Editing a minibinder against an MGMT family protein

The target is an MGMT family protein from Bacillota, or possibly one domain of it. Its site spans several helices and the loops beside them, mixing hydrophobic side chains with polar and positively charged ones.

Target sequence: MTSFQKIVYEATKRIPFGKVATYQDIATMIGMPKAVRAVGNALHNNPEMITIPCHRIVNSRGGLARNFGFNGLNGQKALLENEGIVVKDYRVNLSVYRALTL

Starting binder, 89 residues: SKEGEKAFEKIFDRLSENSPEFFAAMKDADSPEFPKKLAALFKERGLSASDLETFFSLGVGGDPEPEPNPEADKDAARLYKKTLKALNQ

The two are predicted to dock like this:
Amino acid sequence: MTSFQKIVYEATKRIPFGKVATYQDIATMIGMPKAVRAVGNALHNNPEMITIPCHRIVNSRGGLARNFGFNGLNGQKALLENEGIVVKDYRVNLSVYRALTL
Amino acid sequence: SKEGEKAFEKIFDRLSENSPEFFAAMKDADSPEFPKKLAALFKERGLSASDLETFFSLGVGGDPEPEPNPEADKDAARLYKKTLKALNQ
Repeated sequence: MTSFQKIVYEATKRIPFGKVATYQDIATMIGMPKAVRAVGNALHNNPEMITIPCHRIVNSRGGLARNFGFNGLNGQKALLENEGIVVKDYRVNLSVYRALTL
Repeated sequence: SKEGEKAFEKIFDRLSENSPEFFAAMKDADSPEFPKKLAALFKERGLSASDLETFFSLGVGGDPEPEPNPEADKDAARLYKKTLKALNQ
């Protein structure tokens, strides 16, 4: 695991159960707000999907990831719903579920 | 790709090692001084113009998978060009 991946994963672990963050939120949290592409790449290559709550990361419109490594959109949806998050049309309402402070 | 991710990670490691200045610069990337600060860090850490291209192309701007972002891509290209100019001085 590289130091960039480790930094991204540690930020991801800070998202509370039942809340979400955007890829931009993670980039900002790690002090590199322009590095959204690098954040996305690090999360898609995550070898420890079970211990890192990558399912809590959604796009800027609340949309789920088509290439989510645990059964795609439906896998991410199931994980979010198990946390009490309402998912409609593979999208989460950010005004309700986005973590306020990370 | 794994090869691309490894290339980005090596450049990141060289820039970030014992460098609070790197993180301060990246946090304030909208600053007019950012291109010169990043170029100075590249020179200090022995990184080339080719490394700069790799860093920007693989790490900066939008990502099609989370969400395409043409505005972020245009901003990244502008920032890359300014940083490259400063690096070549």

All structures and outcomes here are computed predictions, with no experimental check. Each mutant is made from, and compared with, the best design so far, called the template. Initially, the binder's first two helices cover the target's Phe4 and Met32, while its fourth helix and the following loop run past the target's Lys34 and Arg37 toward Ser60.

With alanine in place of the binder's Asp63, predicted binding improves. This loop aspartate rests against the target's Arg37 without forming a salt bridge, and alanine only grazes the target's Val36 and Arg37. Nearby, the binder's Glu65 gains a salt bridge to the target's Arg66, and its Pro66 meets the target's Ala65. Shedding an unpaired charge may help the loop settle. This mutant becomes the template.

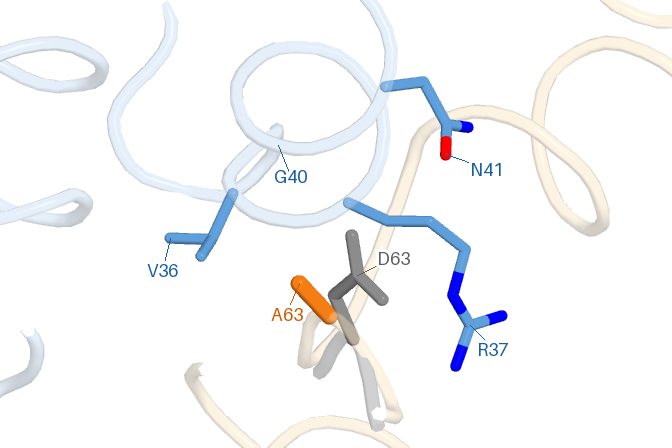
Alanine (new, orange) replaces the binder's Asp63 (old, gray) beside the target's Val36, Arg37, Gly40 and Asn41 (blue). These views use one predicted model apiece and draw its polar contacts as dashes; the text counts only contacts that most of the models share.

Following glutamine in place of the binder's Glu9 and arginine in place of Asp30, computed affinity decreases sharply. Glutamine, in the first helix, keeps the hydrogen bond to the target's Thr2 but loses hold of Phe4 and its backbone. At loop position 30, a salt bridge to the target's Lys34 gives way to two positive charges that hardly meet. Either edit could be responsible, and neither is kept.

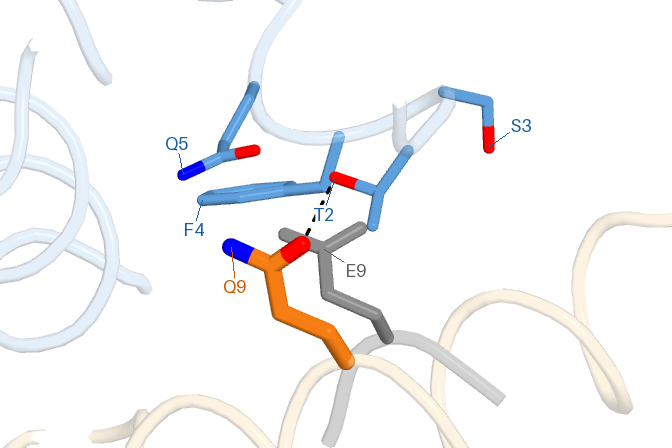
Glutamine replaces the binder's Glu9 near the target's Thr2, Ser3, Phe4 and Gln5.

The mutant with valine in place of the binder's Glu9 has lower predicted affinity. Valine still touches the target's Thr2, but the hydrogen bonds to Thr2 and the Phe4 backbone are gone. A target helix begins here, and the exposed backbone amides at a helix's start generally welcome a negative charge, which valine cannot supply.

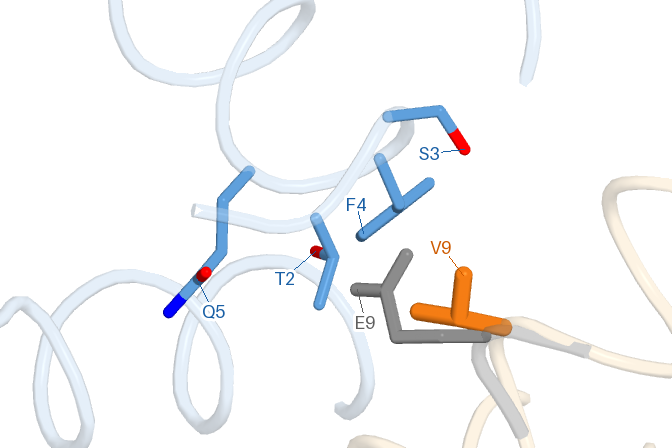
Valine replaces the binder's Glu9 near the target's Thr2, Ser3, Phe4 and Gln5.

With aspartate in place of the binder's Glu5 and serine in place of Gly61, the target is expected to be bound far worse than by the template. The shorter acid, in the first helix, still hydrogen-bonds to the target's Asn45 but no longer reaches Asn41. Serine keeps glycine's backbone bond to the target's Lys34 and loses the one to Arg37, while the binder's Pro66 lets go of the target's Asn59. The loop may need glycine's flexibility, though the edits are not separated.

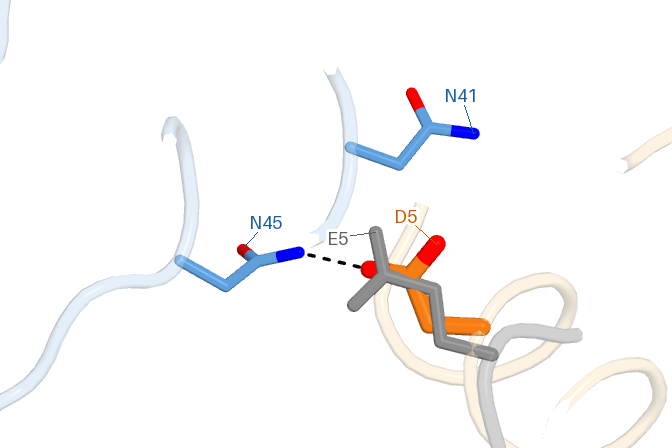
Aspartate replaces the binder's Glu5 near the target's Asn41 and Asn45.

With isoleucine in place of the binder's Gly59, modelled affinity goes down steeply. This glycine ends the fourth helix and bonds backbone to backbone with the target's Ala38. Isoleucine gains contact with the target's Met32 and Ala35, but that bond disappears, as does the one from the binder's Leu58 to the target's Asn41. The added bulk probably obstructs a close backbone approach.

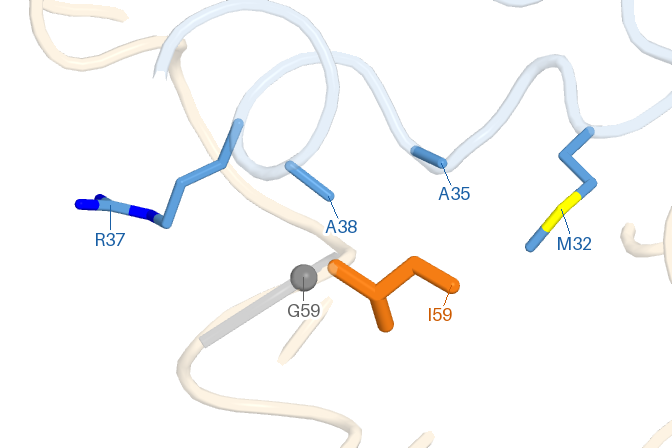
Isoleucine replaces the binder's Gly59 among the target's Met32, Ala35, Arg37 and Ala38.

When phenylalanine stands in place of the binder's Gly59 and aspartate in place of Glu67, predicted binding suffers. The ring lies against the target's Phe4, Met32, Ala35 and Ala38 and preserves the backbone bond, but the binder's Glu9 loses its packing on the target's Phe4, and its Phe22 leaves Met32. Aspartate, in the loop, keeps the hydrogen bonds to the target's Ser60 while losing Val36. Crowding by the ring is a plausible cause.

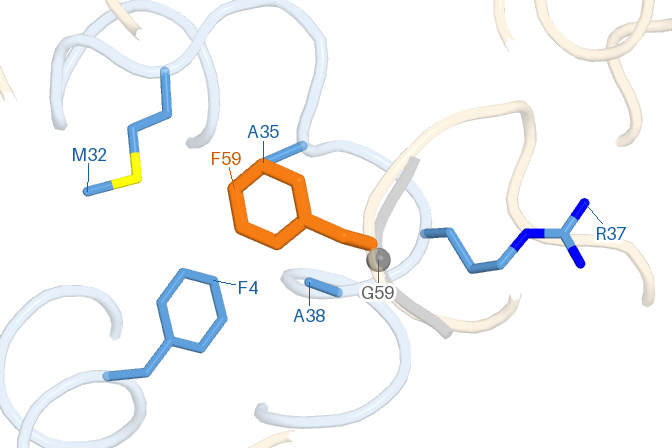
Phenylalanine replaces the binder's Gly59 among the target's Phe4, Met32, Ala35, Arg37 and Ala38.

Binding with arginine in place of the binder's Phe22 and isoleucine in place of Glu67 is predicted to worsen greatly. Arginine removes the second helix's aromatic ring from the target's Met32 and only brushes Ile7. Isoleucine has no polar side chain to offer the target's Ser60 and makes no lasting contact. The binder's Phe23 moves onto Met32, evidently without making up for the combined losses.

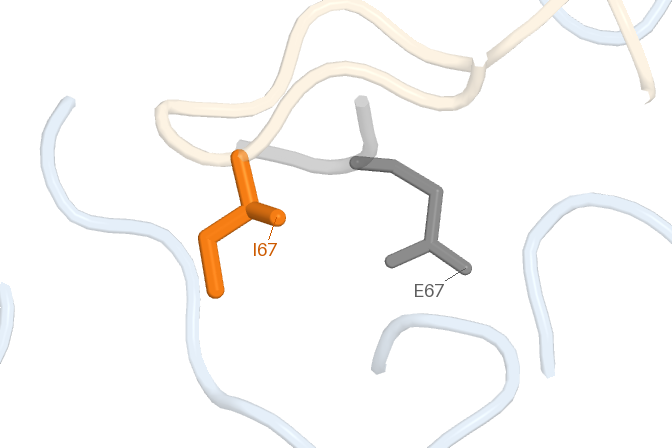
Isoleucine replaces the binder's Glu67, with the old binder laid onto the new pose and no target residue near enough to draw.

Following valine in place of both Phe12 and Met26 of the binder, computed affinity decreases sharply. In the template, Phe12 reaches from the first helix to the target's Ser3, Phe4, Ile7 and Met32, and Met26 meets that same methionine from the second helix. The mutant has no reliably predicted pose, so its contacts cannot be read. Shortening both side chains presumably hollows out this hydrophobic cluster.

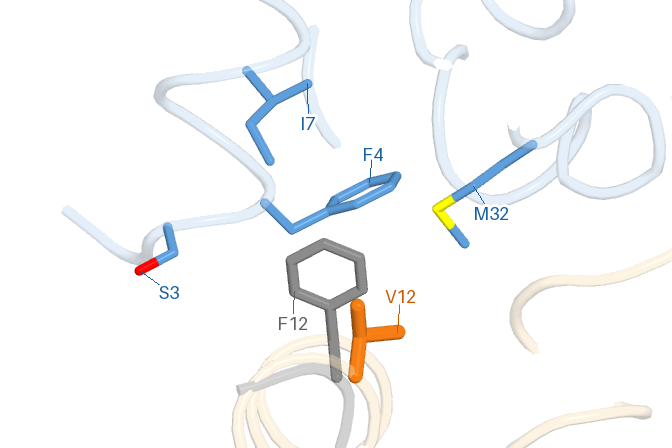
Valine replaces the binder's Phe12 near the target's Ser3, Phe4, Ile7 and Met32.

The mutant with threonine in place of the binder's Phe22 and serine in place of Glu67 has much lower predicted affinity. Threonine leaves the target's Met32, and Phe23 of the binder again steps in. Serine loses the bonds to the target's Ser60 and scarcely reaches Asn59. Both positions have again changed together, so their shares of the loss remain unknown.

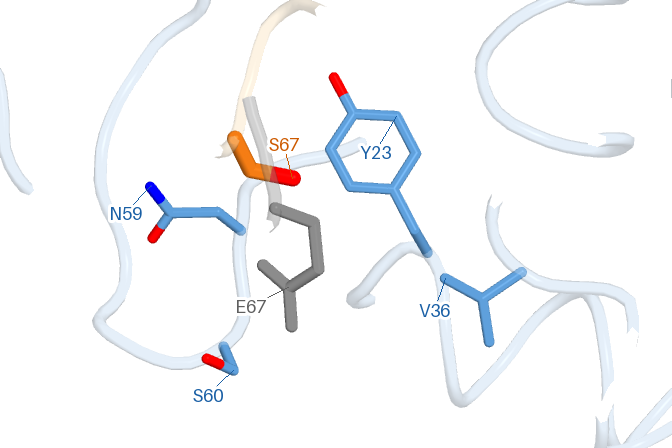
Serine replaces the binder's Glu67 near the target's Tyr23, Val36, Asn59 and Ser60.

With valine in place of the binder's Pro66 and aspartate in place of Glu67, the target is expected to be bound better than by the template. Valine keeps proline's contact with the target's Tyr23 and its backbone bond to Asn59, though not the contact with Ala65. Aspartate preserves the bonds to the target's Ser60. The binder's Ala63 and Pro64 now settle against the target's Val36 and Arg37, while its Glu65 loses the salt bridge. The loop may fit more snugly, but neither edit can be credited alone. Both enter the template.

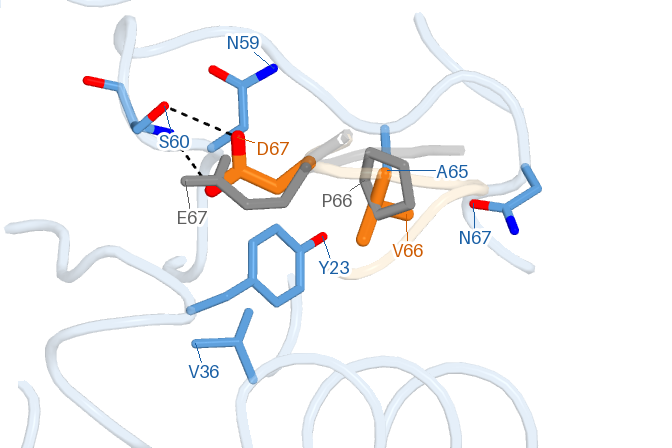
Valine and aspartate replace the binder's Pro66 and Glu67 near the target's Tyr23, Val36, Asn59 and Ser60.

With arginine in place of the binder's Lys27 and aspartate in place of Ser57, modelled affinity holds steady. Position 27, in the second helix, still bonds to the target's Gly31 and now also leans on it. Position 57, in the fourth helix, still bonds to the target's Arg37. Both bonds use the binder's backbone, which may explain the tolerance. The template stays.

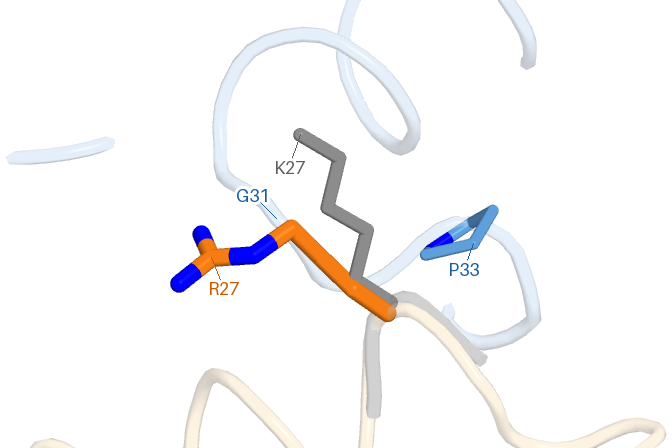
Arginine replaces the binder's Lys27 near the target's Gly31 and Pro33.

With only arginine in place of the binder's Lys27, predicted binding is essentially unaffected. Arginine rests on the target's Gly31, this time without the backbone bond, suggesting that this particular bond is dispensable.

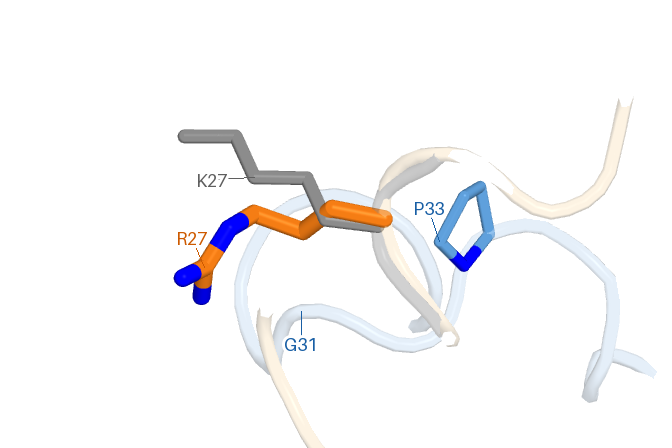
Arginine, as a single edit, replaces the binder's Lys27 near the target's Gly31 and Pro33.

Binding with glutamate in place of the binder's Asp13 is predicted to hold. The longer acid, in the first helix, loses the hydrogen bond to the target's Ser3 and only skims it. That bond apparently contributes little, perhaps because water can replace it.

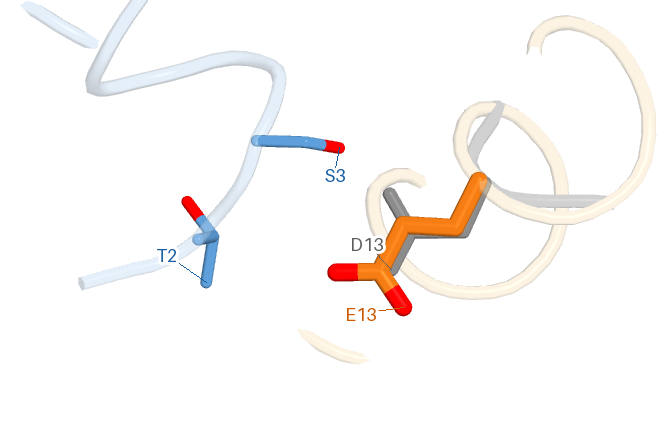
Glutamate replaces the binder's Asp13 near the target's Thr2 and Ser3.

Following methionine in place of the binder's Val60 and glutamate in place of Lys82, computed affinity is maintained. Methionine, in the loop, keeps valine's contact with the target's Lys34 and extends to Ala35. Position 82, in the fifth helix, has no lasting target contact with either charge. Neither edit is carried forward.

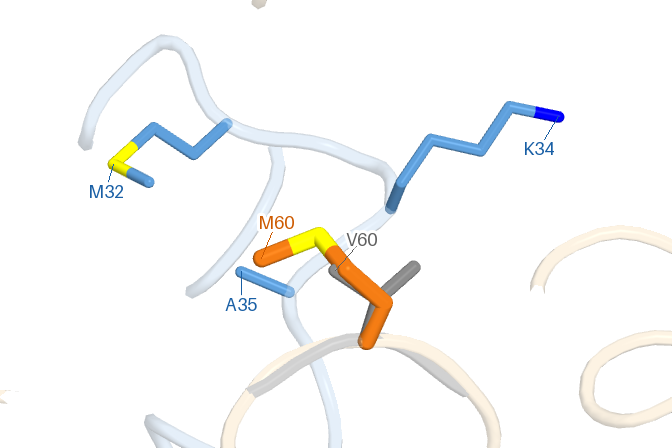
Methionine replaces the binder's Val60 beside the target's Met32, Lys34 and Ala35.

The mutant with aspartate in place of the binder's Glu9 has about the same predicted affinity. In the current template, glutamate touches and hydrogen-bonds to the target's Thr2. Aspartate trades that bond for bonds to the backbone of the target's Ser3 and Phe4. Set beside glutamine and valine, this suggests that an acid matters here more than its exact length.

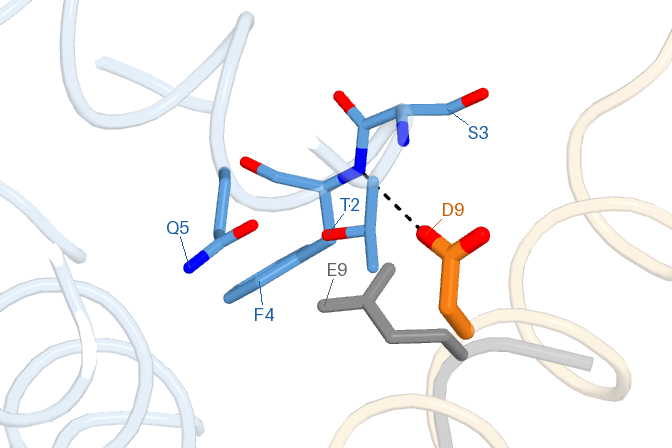
Aspartate replaces the binder's Glu9 near the target's Thr2, Ser3, Phe4 and Gln5.

With leucine in place of both Glu65 and Val66 of the binder, the target is expected to be bound about as well as by the template. Position 65 only grazes the target's Asn67 either way. Leucine at 66 stays on the target's Tyr23 and adds Gly40 but loses the backbone bond to Asn59, so gains and losses may cancel.

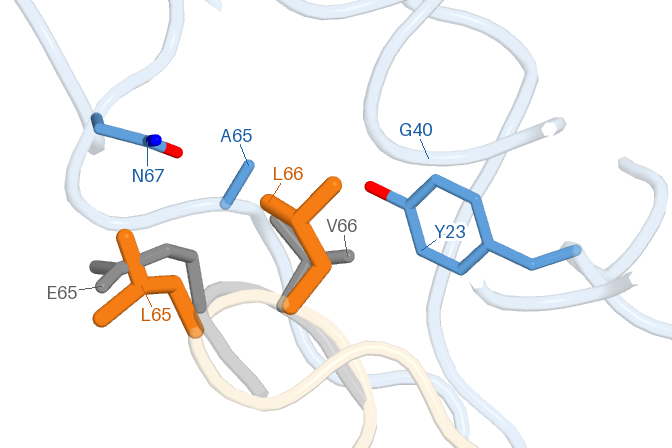
Leucines replace the binder's Glu65 and Val66 near the target's Tyr23, Gly40, Ala65 and Asn67.

With arginine in place of the binder's Gly59 and aspartate in place of Gly62, modelled affinity goes down steeply. These glycines make backbone bonds to the target's Ala38 and Arg37, respectively. No dependable pose emerges for the mutant. Crowding at 59 would fit the earlier mutants, but the role of the loop edit at 62 is unresolved.

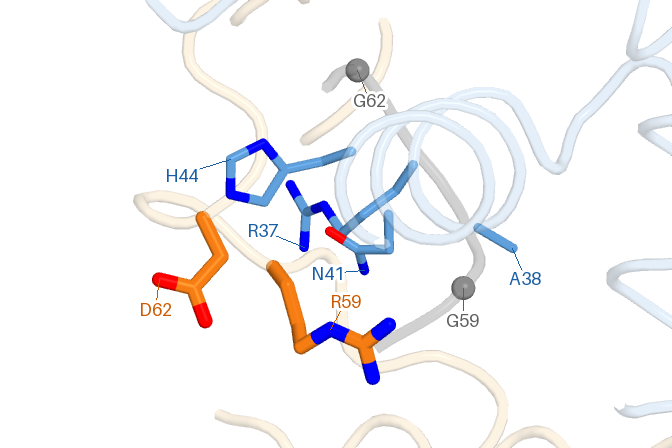
Arginine and aspartate replace the binder's Gly59 and Gly62, laid onto the earlier design's pose near the target's Arg37, Ala38, Asn41 and His44.

With only methionine in place of the binder's Val60, predicted binding is essentially unaffected. It again spans the target's Lys34 and Ala35, so there seems to be room for a longer side chain but little reward.

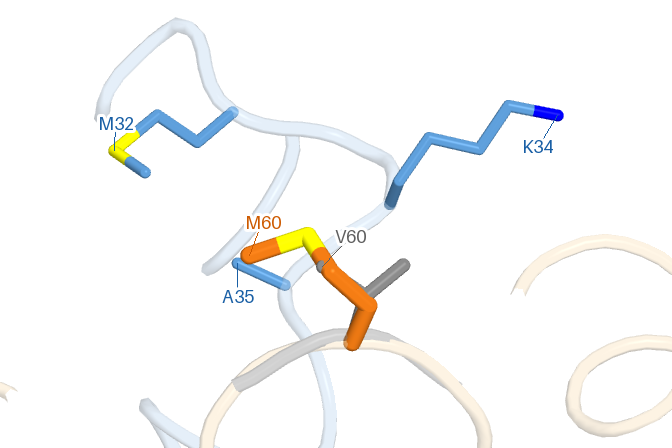
Methionine, as a single edit, replaces the binder's Val60 beside the target's Met32, Lys34 and Ala35.

The best design overall has alanine in place of Asp63, valine in place of Pro66 and aspartate in place of Glu67. It is predicted to bind better than the starting binder, with a confidently modelled interface.

Final sequence: SKEGEKAFEKIFDRLSENSPEFFAAMKDADSPEFPKKLAALFKERGLSASDLETFFSLGVGGAPEVDPNPEADKDAARLYKKTLKALNQ

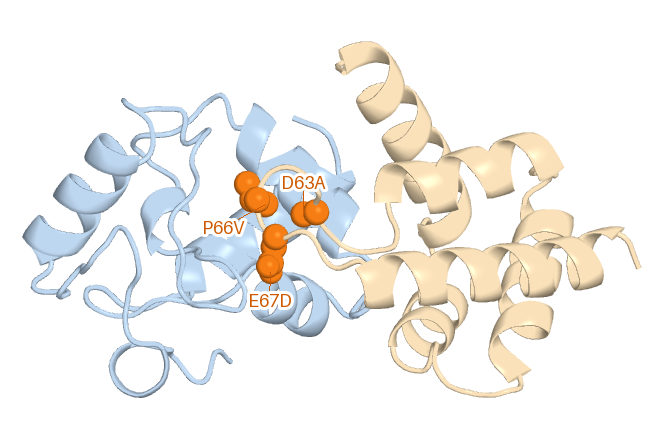
The final complex shows the target in pale blue and the binder in pale orange, with side chains changed from the start as orange spheres.

For this target, the predictions favor large hydrophobic side chains at binder positions 12, 22 and 26 around the target's Met32, and glycines at 59, 61 and 62, where the backbone runs close to the target's Lys34, Arg37 and Ala38. They favor acids at 9, facing the start of the target's first helix, at 30, facing its Lys34, and at 67, facing its Ser60. Much of this rests on paired edits. The binder's Asp73 and Asp75 also form salt bridges with the target's Arg37 and Lys34, but are untested.

Alanine is favored over aspartate at binder position 63, and a hydrophobic residue suits 66, against the target's Tyr23. Positions 13, 27, 57, 60, 65 and 82 tolerate the edits tried. The predictions argue against shrinking the hydrophobic cluster, removing the acids at 9, 30 and 67, or adding bulk at 59, even when that bulk makes new contacts.